The surface this nanobody covers is a largely hydrophobic patch formed by two helices and the loop leading into one of them, with lysines along one rim and a short strand nearby. It belongs to a 3-hydroxyacyl-CoA dehydrogenase NAD binding domain-containing protein from leotiomyceta. Every structure and outcome here comes from computation, and none from a binding experiment.

Target sequence: MSMIKTVGIVGTGVIGASWTGLFLARGLRVVVSDPASGSGQKLDKYLKTIWPDLKKIGLAPGASLDNYQFVGASLKDHYSKVDFVQEVSLTVSIF

Starting nanobody: QVQLVESGGGLVQPGGSLRLSCAASGSISSINVRGWYRQAPGKQRELVAHIALDLPPDYADSVKGRFTISRDNAKNTVYLQMNSLKPEDTAVYYCNEASILDALLSSLGLKAYGSWGQGTQVTVSS

Backbone model:
Amino acid sequence: MSMIKTVGIVGTGVIGASWTGLFLARGLRVVVSDPASGSGQKLDKYLKTIWPDLKKIGLAPGASLDNYQFVGASLKDHYSKVDFVQEVSLTVSIF
Amino acid sequence: QVQLVESGGGLVQPGGSLRLSCAASGSISSINVRGWYRQAPGKQRELVAHIALDLPPDYADSVKGRFTISRDNAKNTVYLQMNSLKPEDTAVYYCNEASILDALLSSLGLKAYGSWGQGTQVTVSS
């Protein structure tokens, strides 16, 4: 089992933004992209709004909202920042 | 307890449009996710669309560009505008309200989490 430290997320809709919050709560770093105008600001506001509820679920050591970075429209120029992306299916295969 | 009531389903020809409504009674946390799912005969329930706070909505790939989720906070109601309907859109459509975690788990098809309406039938035929 590989150790994942940094996860790349494409898209800041409800699903992408919510997974970003959950990965941050687990102590991971997250690099996030979205081509839509204003998406970084909406993501930041969303994460700050949901963080108190994520605290109620429990935070891993080192978990912080400071651990994400919105990188603009694409992850292409930022893959070196992602330690690696374990293929983590959004299905039951991650159990 | 939140009660959800869907309306607006029916029979429509291919290429037609329908607008589904999901009225909620009771209090919903402002950070909770509202959504539409559908289940066709013999298939698993699948996410159609989510809306939460002022984030851009999510859509299933099969409906992008054709369906639009929206919200009217004054009426505590969520809508699904369905345009350019196809026979494969035939299903029972369910609205859902859930916590963030429960909405993500429901979108994966694991179990039905959160509050659900009883469903409204959409049939696209002939």

Residues are numbered sequentially along each chain, not by an antibody scheme. In the starting model, the binder's Val33, His50, Ala52, Leu55 and Asp58 gather around target Val14. Ile31 in CDR1 and Leu53 and Asp54 in CDR2 meet the helix bearing target Lys45, Tyr46 and Ile50, while Ile100 and Leu104 in CDR3 lie against the helix bearing target Ser18. Each design is made from the best so far, the incumbent, and compared with it.

V33A ranks lower than the starting design. In CDR1, Val33 rests against target Val14, and with alanine there the complex cannot be modelled with confidence. The two missing methyl groups probably help enclose that valine.

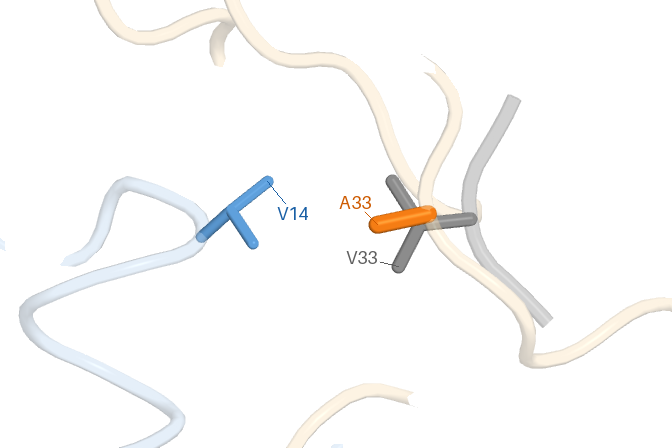
V33A beside target Val14, with the old side chain in gray, the new one in orange and target residues in blue. In every panel, a dashed line is a polar contact in that particular model; the text follows the consensus of the predictions, so the two can differ.

S107T leaves the ranking essentially unchanged. Ser107 in CDR3 has no consistent partner on the target, whereas threonine, with its extra methyl, reaches target Ile15. The added contact brings no evident benefit, and serine stays.

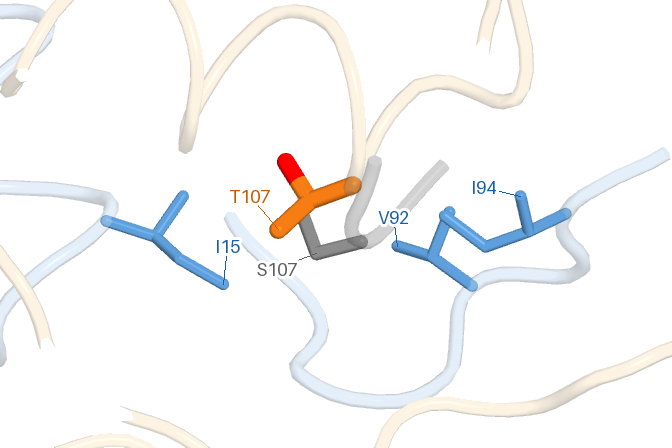
S107T with target Ile15, Val92 and Ile94, the old binder overlaid on the new pose.

D58G is predicted to strengthen binding and becomes the incumbent. Asp58 in CDR2 lies against target Gly13, Val14 and Ile15 and hydrogen-bonds to the backbone of the latter two. Glycine gives this up and only grazes Val14, but the binder's His50 now packs against Ile15. Burying a carboxylate beside hydrophobic residues may cost more than its hydrogen bonds return, and removing it may let the neighbours settle closer.

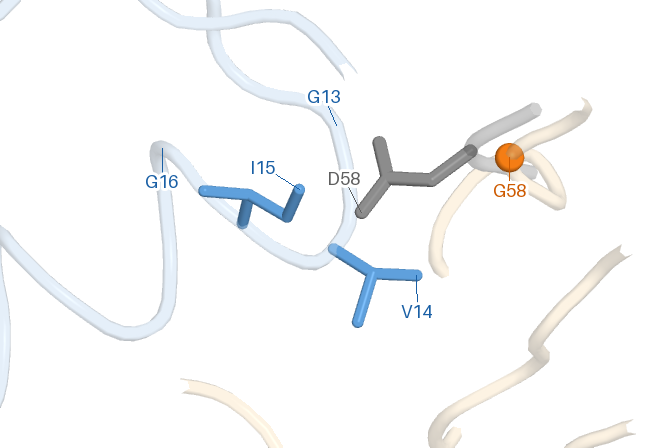
D58G with target Gly13, Val14, Ile15 and Gly16.

For D54P the predicted effect is strongly negative. Asp54 in CDR2 forms a salt bridge with target Lys45, and the proline variant has no reliable placement on the target. Proline removes the charge and also constrains the backbone, so either could be responsible.

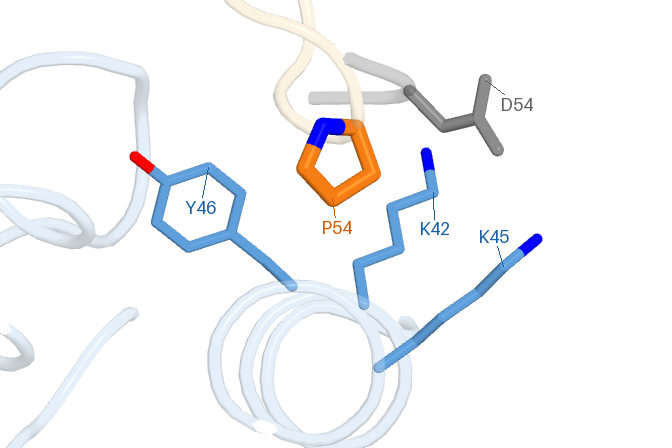
D54P overlaid on the earlier design's pose, with target Lys42, Lys45 and Tyr46.

Y59N ranks level with the incumbent and is not kept. Tyr59 in CDR2 only brushes target Leu90, and asparagine does the same. The aromatic ring appears to contribute little at this edge of the site.

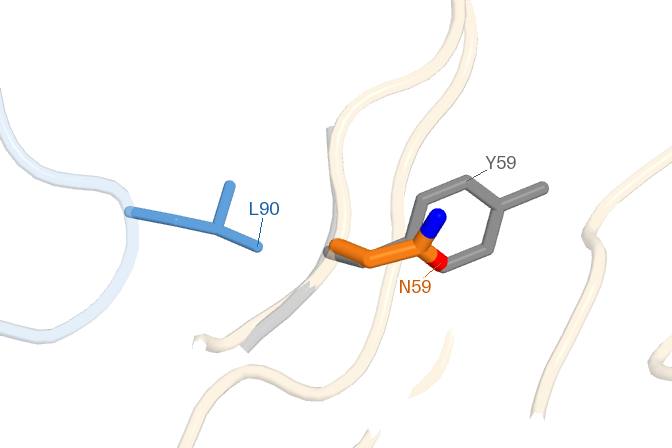
Y59N beside target Leu90.

Y59I likewise makes no appreciable difference, so tyrosine remains. Isoleucine keeps the same glancing contact with target Leu90. Offering that leucine an aliphatic partner apparently achieves little when the two hardly meet.

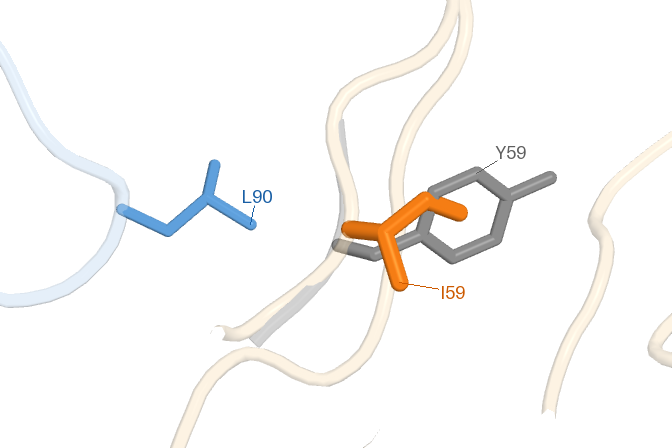
Y59I beside target Leu90.

L53I ranks far lower. Leu53 in CDR2 sits against target Tyr46 and Thr49, and its isomer yields no dependable model of the complex. Size and hydrophobicity are preserved, which points to shape: branching next to the backbone may disturb the loop or its fit against the helix.

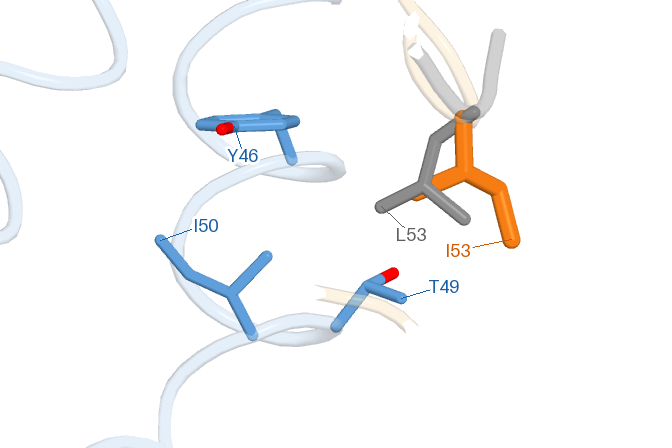
L53I with target Tyr46, Thr49 and Ile50.

I100G is predicted to weaken binding greatly. In the incumbent, Ile100 of CDR3 bridges the two helices, touching target Ser18 and Leu22 on one and Ile50 on the other. With glycine the docking becomes uncertain, plausibly because a hydrophobic plug is gone and the loop is more flexible.

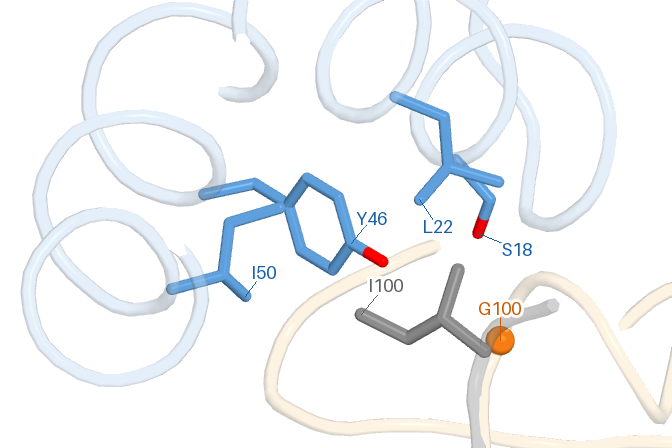
I100G overlaid on the earlier design's pose, with target Ser18, Leu22, Tyr46 and Ile50.

G58Y falls far below the incumbent. Gly58 makes only light contact with target Val14, and putting a tyrosine there leaves no convincing bound arrangement. Taken with the gain from removing aspartate, this suggests that the position has little room for a side chain.

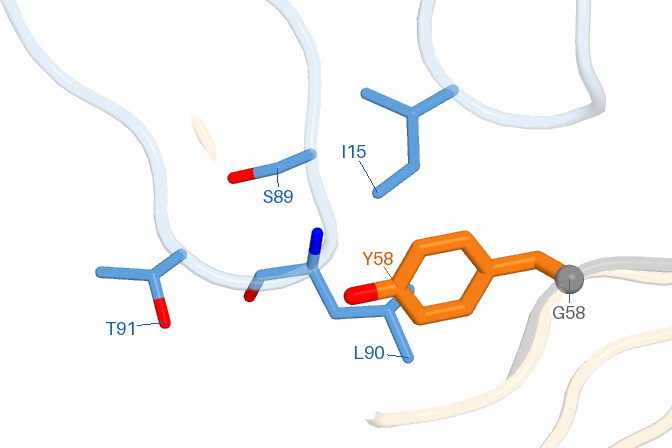
G58Y overlaid on the earlier design's pose, with target Ile15, Ser89, Leu90 and Thr91.

With Y59W the predicted effect is negative. The faint contact between Tyr59 and target Leu90 disappears, and tryptophan finds no stable replacement. So small a loss hardly explains the result, although the bulkier ring may be harder to accommodate than asparagine or isoleucine.

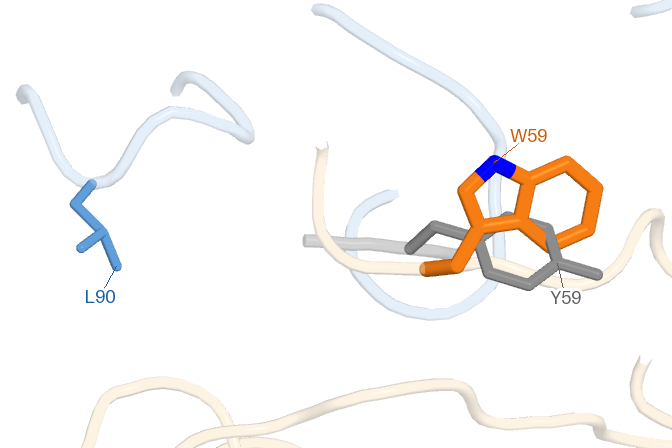
Y59W beside target Leu90.

D54E also ranks lower. Glutamate keeps the negative charge, but in place of the salt bridge from Asp54 to target Lys45 it merely skims Lys42 and Lys45. The extra methylene seems to put the carboxylate out of position. Both replacements at this site lose the salt bridge, which argues that it matters.

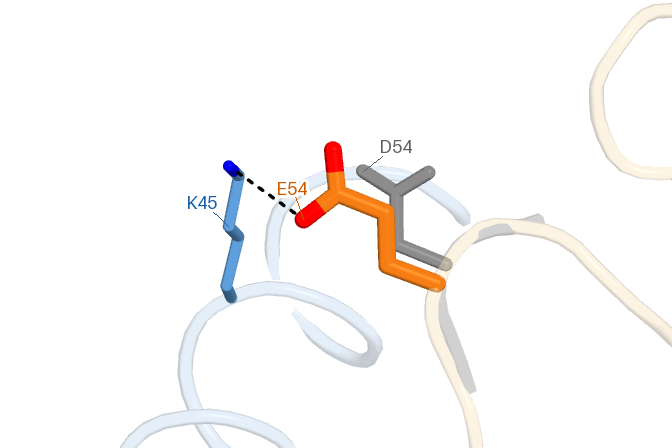
D54E beside target Lys45.

L101V ranks higher and joins D58G in the incumbent. Leu101 in CDR3 packs against target Leu22, and valine does too, so the contacts do not account for the gain. The shorter side chain may simply fit more comfortably.

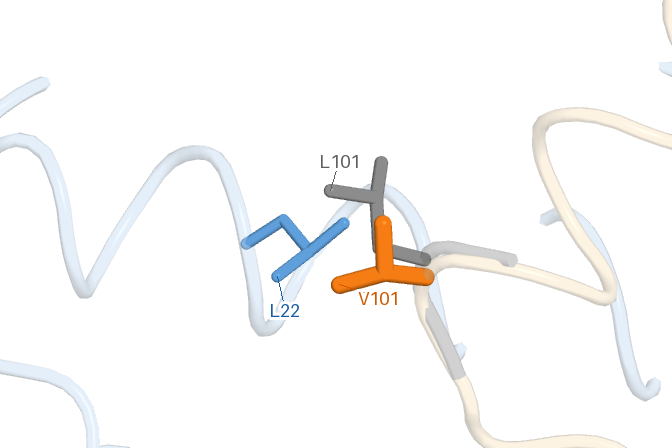
L101V beside target Leu22.

L55F is predicted to weaken binding sharply. Leu55 in CDR2 nestles among target Val14, Ala17 and Tyr46, between the two helices, and the phenylalanine variant cannot be placed with any certainty. The recess probably suits a branched aliphatic group better than a larger, rigid ring.

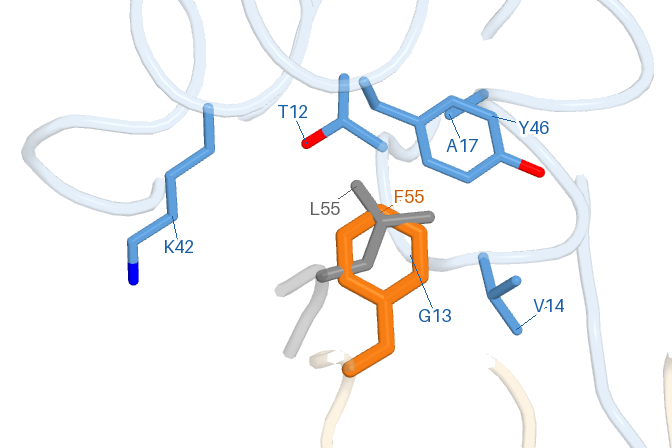
L55F with target Gly13, Val14, Ala17, Lys42 and Tyr46.

A52M brings a large drop in rank. The methyl of Ala52 in CDR2 sits directly against target Val14, and with methionine no trustworthy complex emerges. The space is likely already full, so a longer side chain would push the partners apart.

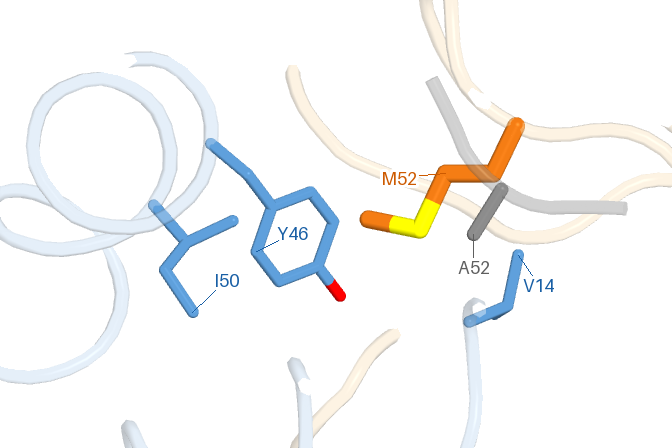
A52M with target Val14, Tyr46 and Ile50.

S107T, now on the D58G+L101V background, ranks lower. Here Ser107 already lightly touches target Ile15 and Val92, while threonine packs against Ile15 alone. The contacts give no clear reason why a previously neutral mutation is now unfavorable, though the intervening changes may have left less room for its methyl.

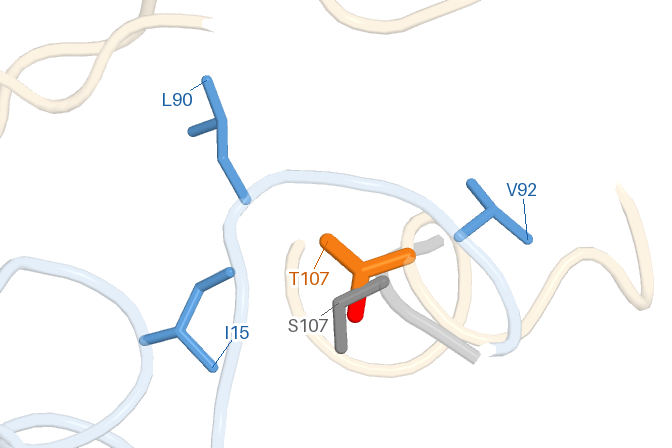
S107T with target Ile15, Leu90 and Val92.

The predicted effect of I100N is strongly negative. Ile100 in this incumbent contacts target Ser18 and Ile50, and asparagine leaves the binding mode unresolved. Since a polar side chain of similar size fares badly, as glycine does, the position seems to need hydrophobic bulk.

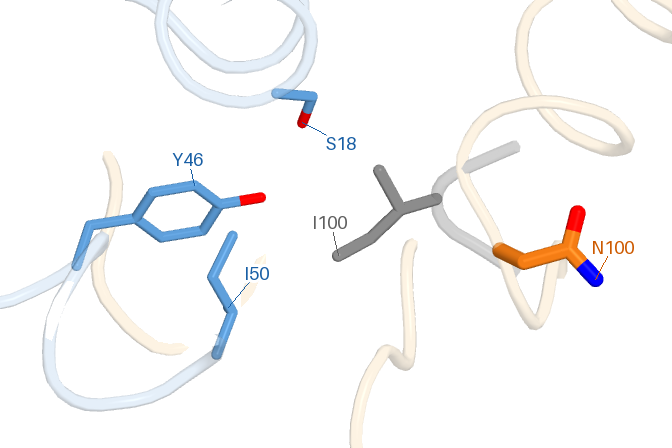
I100N overlaid on the earlier design's pose, with target Ser18, Tyr46 and Ile50.

L53W ranks far lower than the incumbent. Where Leu53 lies against target Tyr46 and Thr49, tryptophan produces no credible docked structure. Neither an isomer nor a large aromatic substitutes, so this face of the helix appears to favor leucine's particular shape.

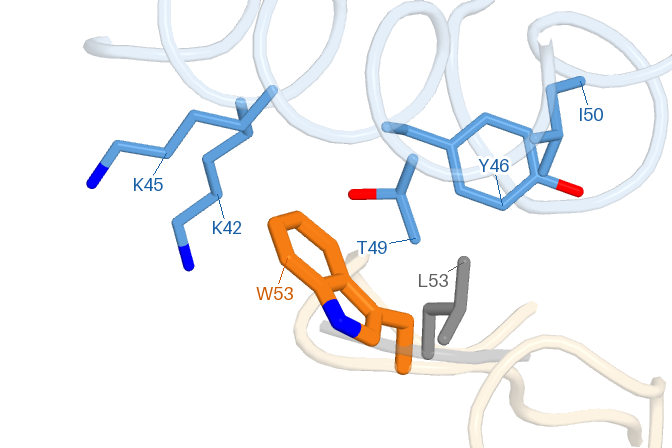
L53W with target Lys45, Tyr46, Thr49 and Ile50.

S107A is predicted to weaken binding substantially. Ser107 has only marginal contact with target Ile15 and Val92, yet without its hydroxyl the modelled complex becomes unreliable. Those contacts do not explain so large an effect. The hydroxyl, which threonine retains, might help shape CDR3, but that is conjecture.

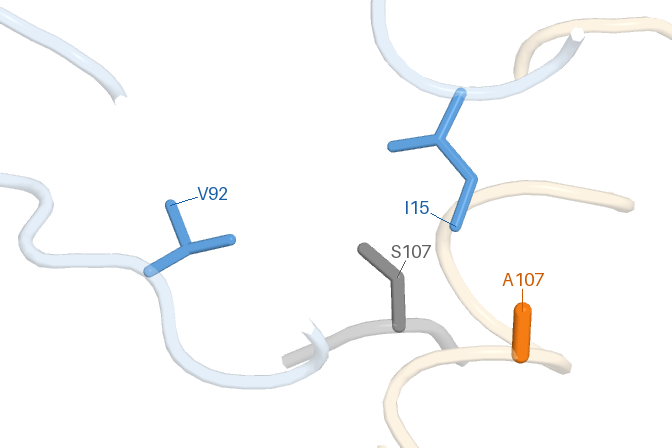
S107A with target Ile15 and Val92.

For A103M the predicted effect is positive, and the mutation is carried forward. Ala103 in CDR3 makes no persistent contact, whereas methionine reaches target Val14 and Ile15. Its flexible, nonpolar chain plausibly fills space left open over that pair. The framework contacts shift too: binder Leu47 gains a backbone-to-backbone hydrogen bond with target Val92, and binder Trp116 packs against target Ile94. Meanwhile the binder's Leu47 and His50 lose target Leu90, and Val101 loses target Leu22. The gain may therefore reflect this rearrangement as well as the methionine's own packing.

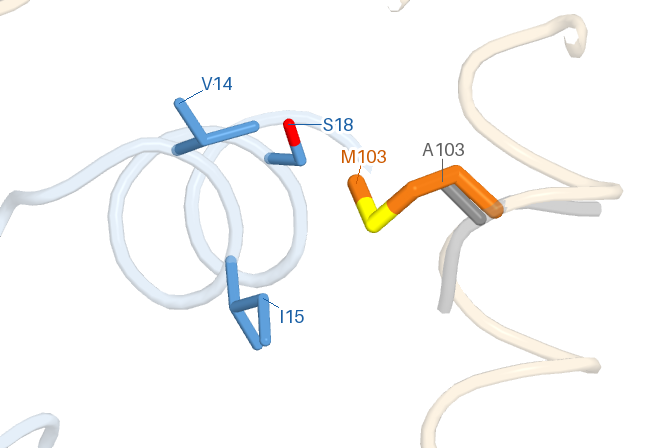
A103M with target Val14, Ile15 and Ser18.

The best design overall is D58G+L101V+A103M. It ranks far higher than the starting nanobody, although its predicted interface carries only moderate confidence.

Final nanobody: QVQLVESGGGLVQPGGSLRLSCAASGSISSINVRGWYRQAPGKQRELVAHIALDLPPGYADSVKGRFTISRDNAKNTVYLQMNSLKPEDTAVYYCNEASIVDMLLSSLGLKAYGSWGQGTQVTVSS

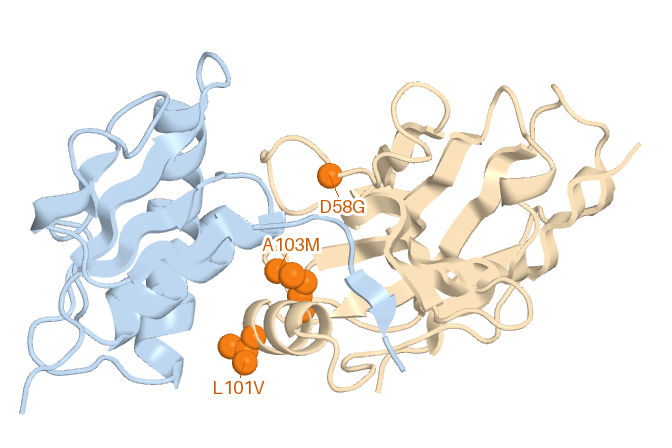
The whole final complex, with the target in pale blue, the binder in pale orange and the side chains that differ from the start as orange spheres.

What the predictions favor on this target is a closely fitted, mostly aliphatic cover over its Val14 and Ile15 and the adjoining helices. On the binder, that means valine at 33, a small alanine at 52 and glycine at 58, with methionine at 103 reaching in from CDR3. Leucines at 53 and 55 suit the surface around target Tyr46, and Ile100 supplies hydrophobic bulk between target Ser18 and Ile50. At the rim, target Lys45 is best met by aspartate at 54. Valine is preferred to leucine at 101 and serine is the safest choice at 107, both for unclear reasons, while 59 accepts tyrosine, asparagine or isoleucine.

The final model also lays binder Leu104 across target Ile15, Ser18, Trp19 and Leu22, and pairs the framework backbone at Arg45 and Leu47 with target Ile94 and Val92, though no mutation tests these residues directly. The predictions argue against added bulk at binder positions 52, 53, 55, 58 and 59, against trimming 33 or 100, and against a polar residue at 100. Even conservative swaps, such as isoleucine at 53 or glutamate at 54, are disfavored, which suggests that shape and reach count here as much as chemical class.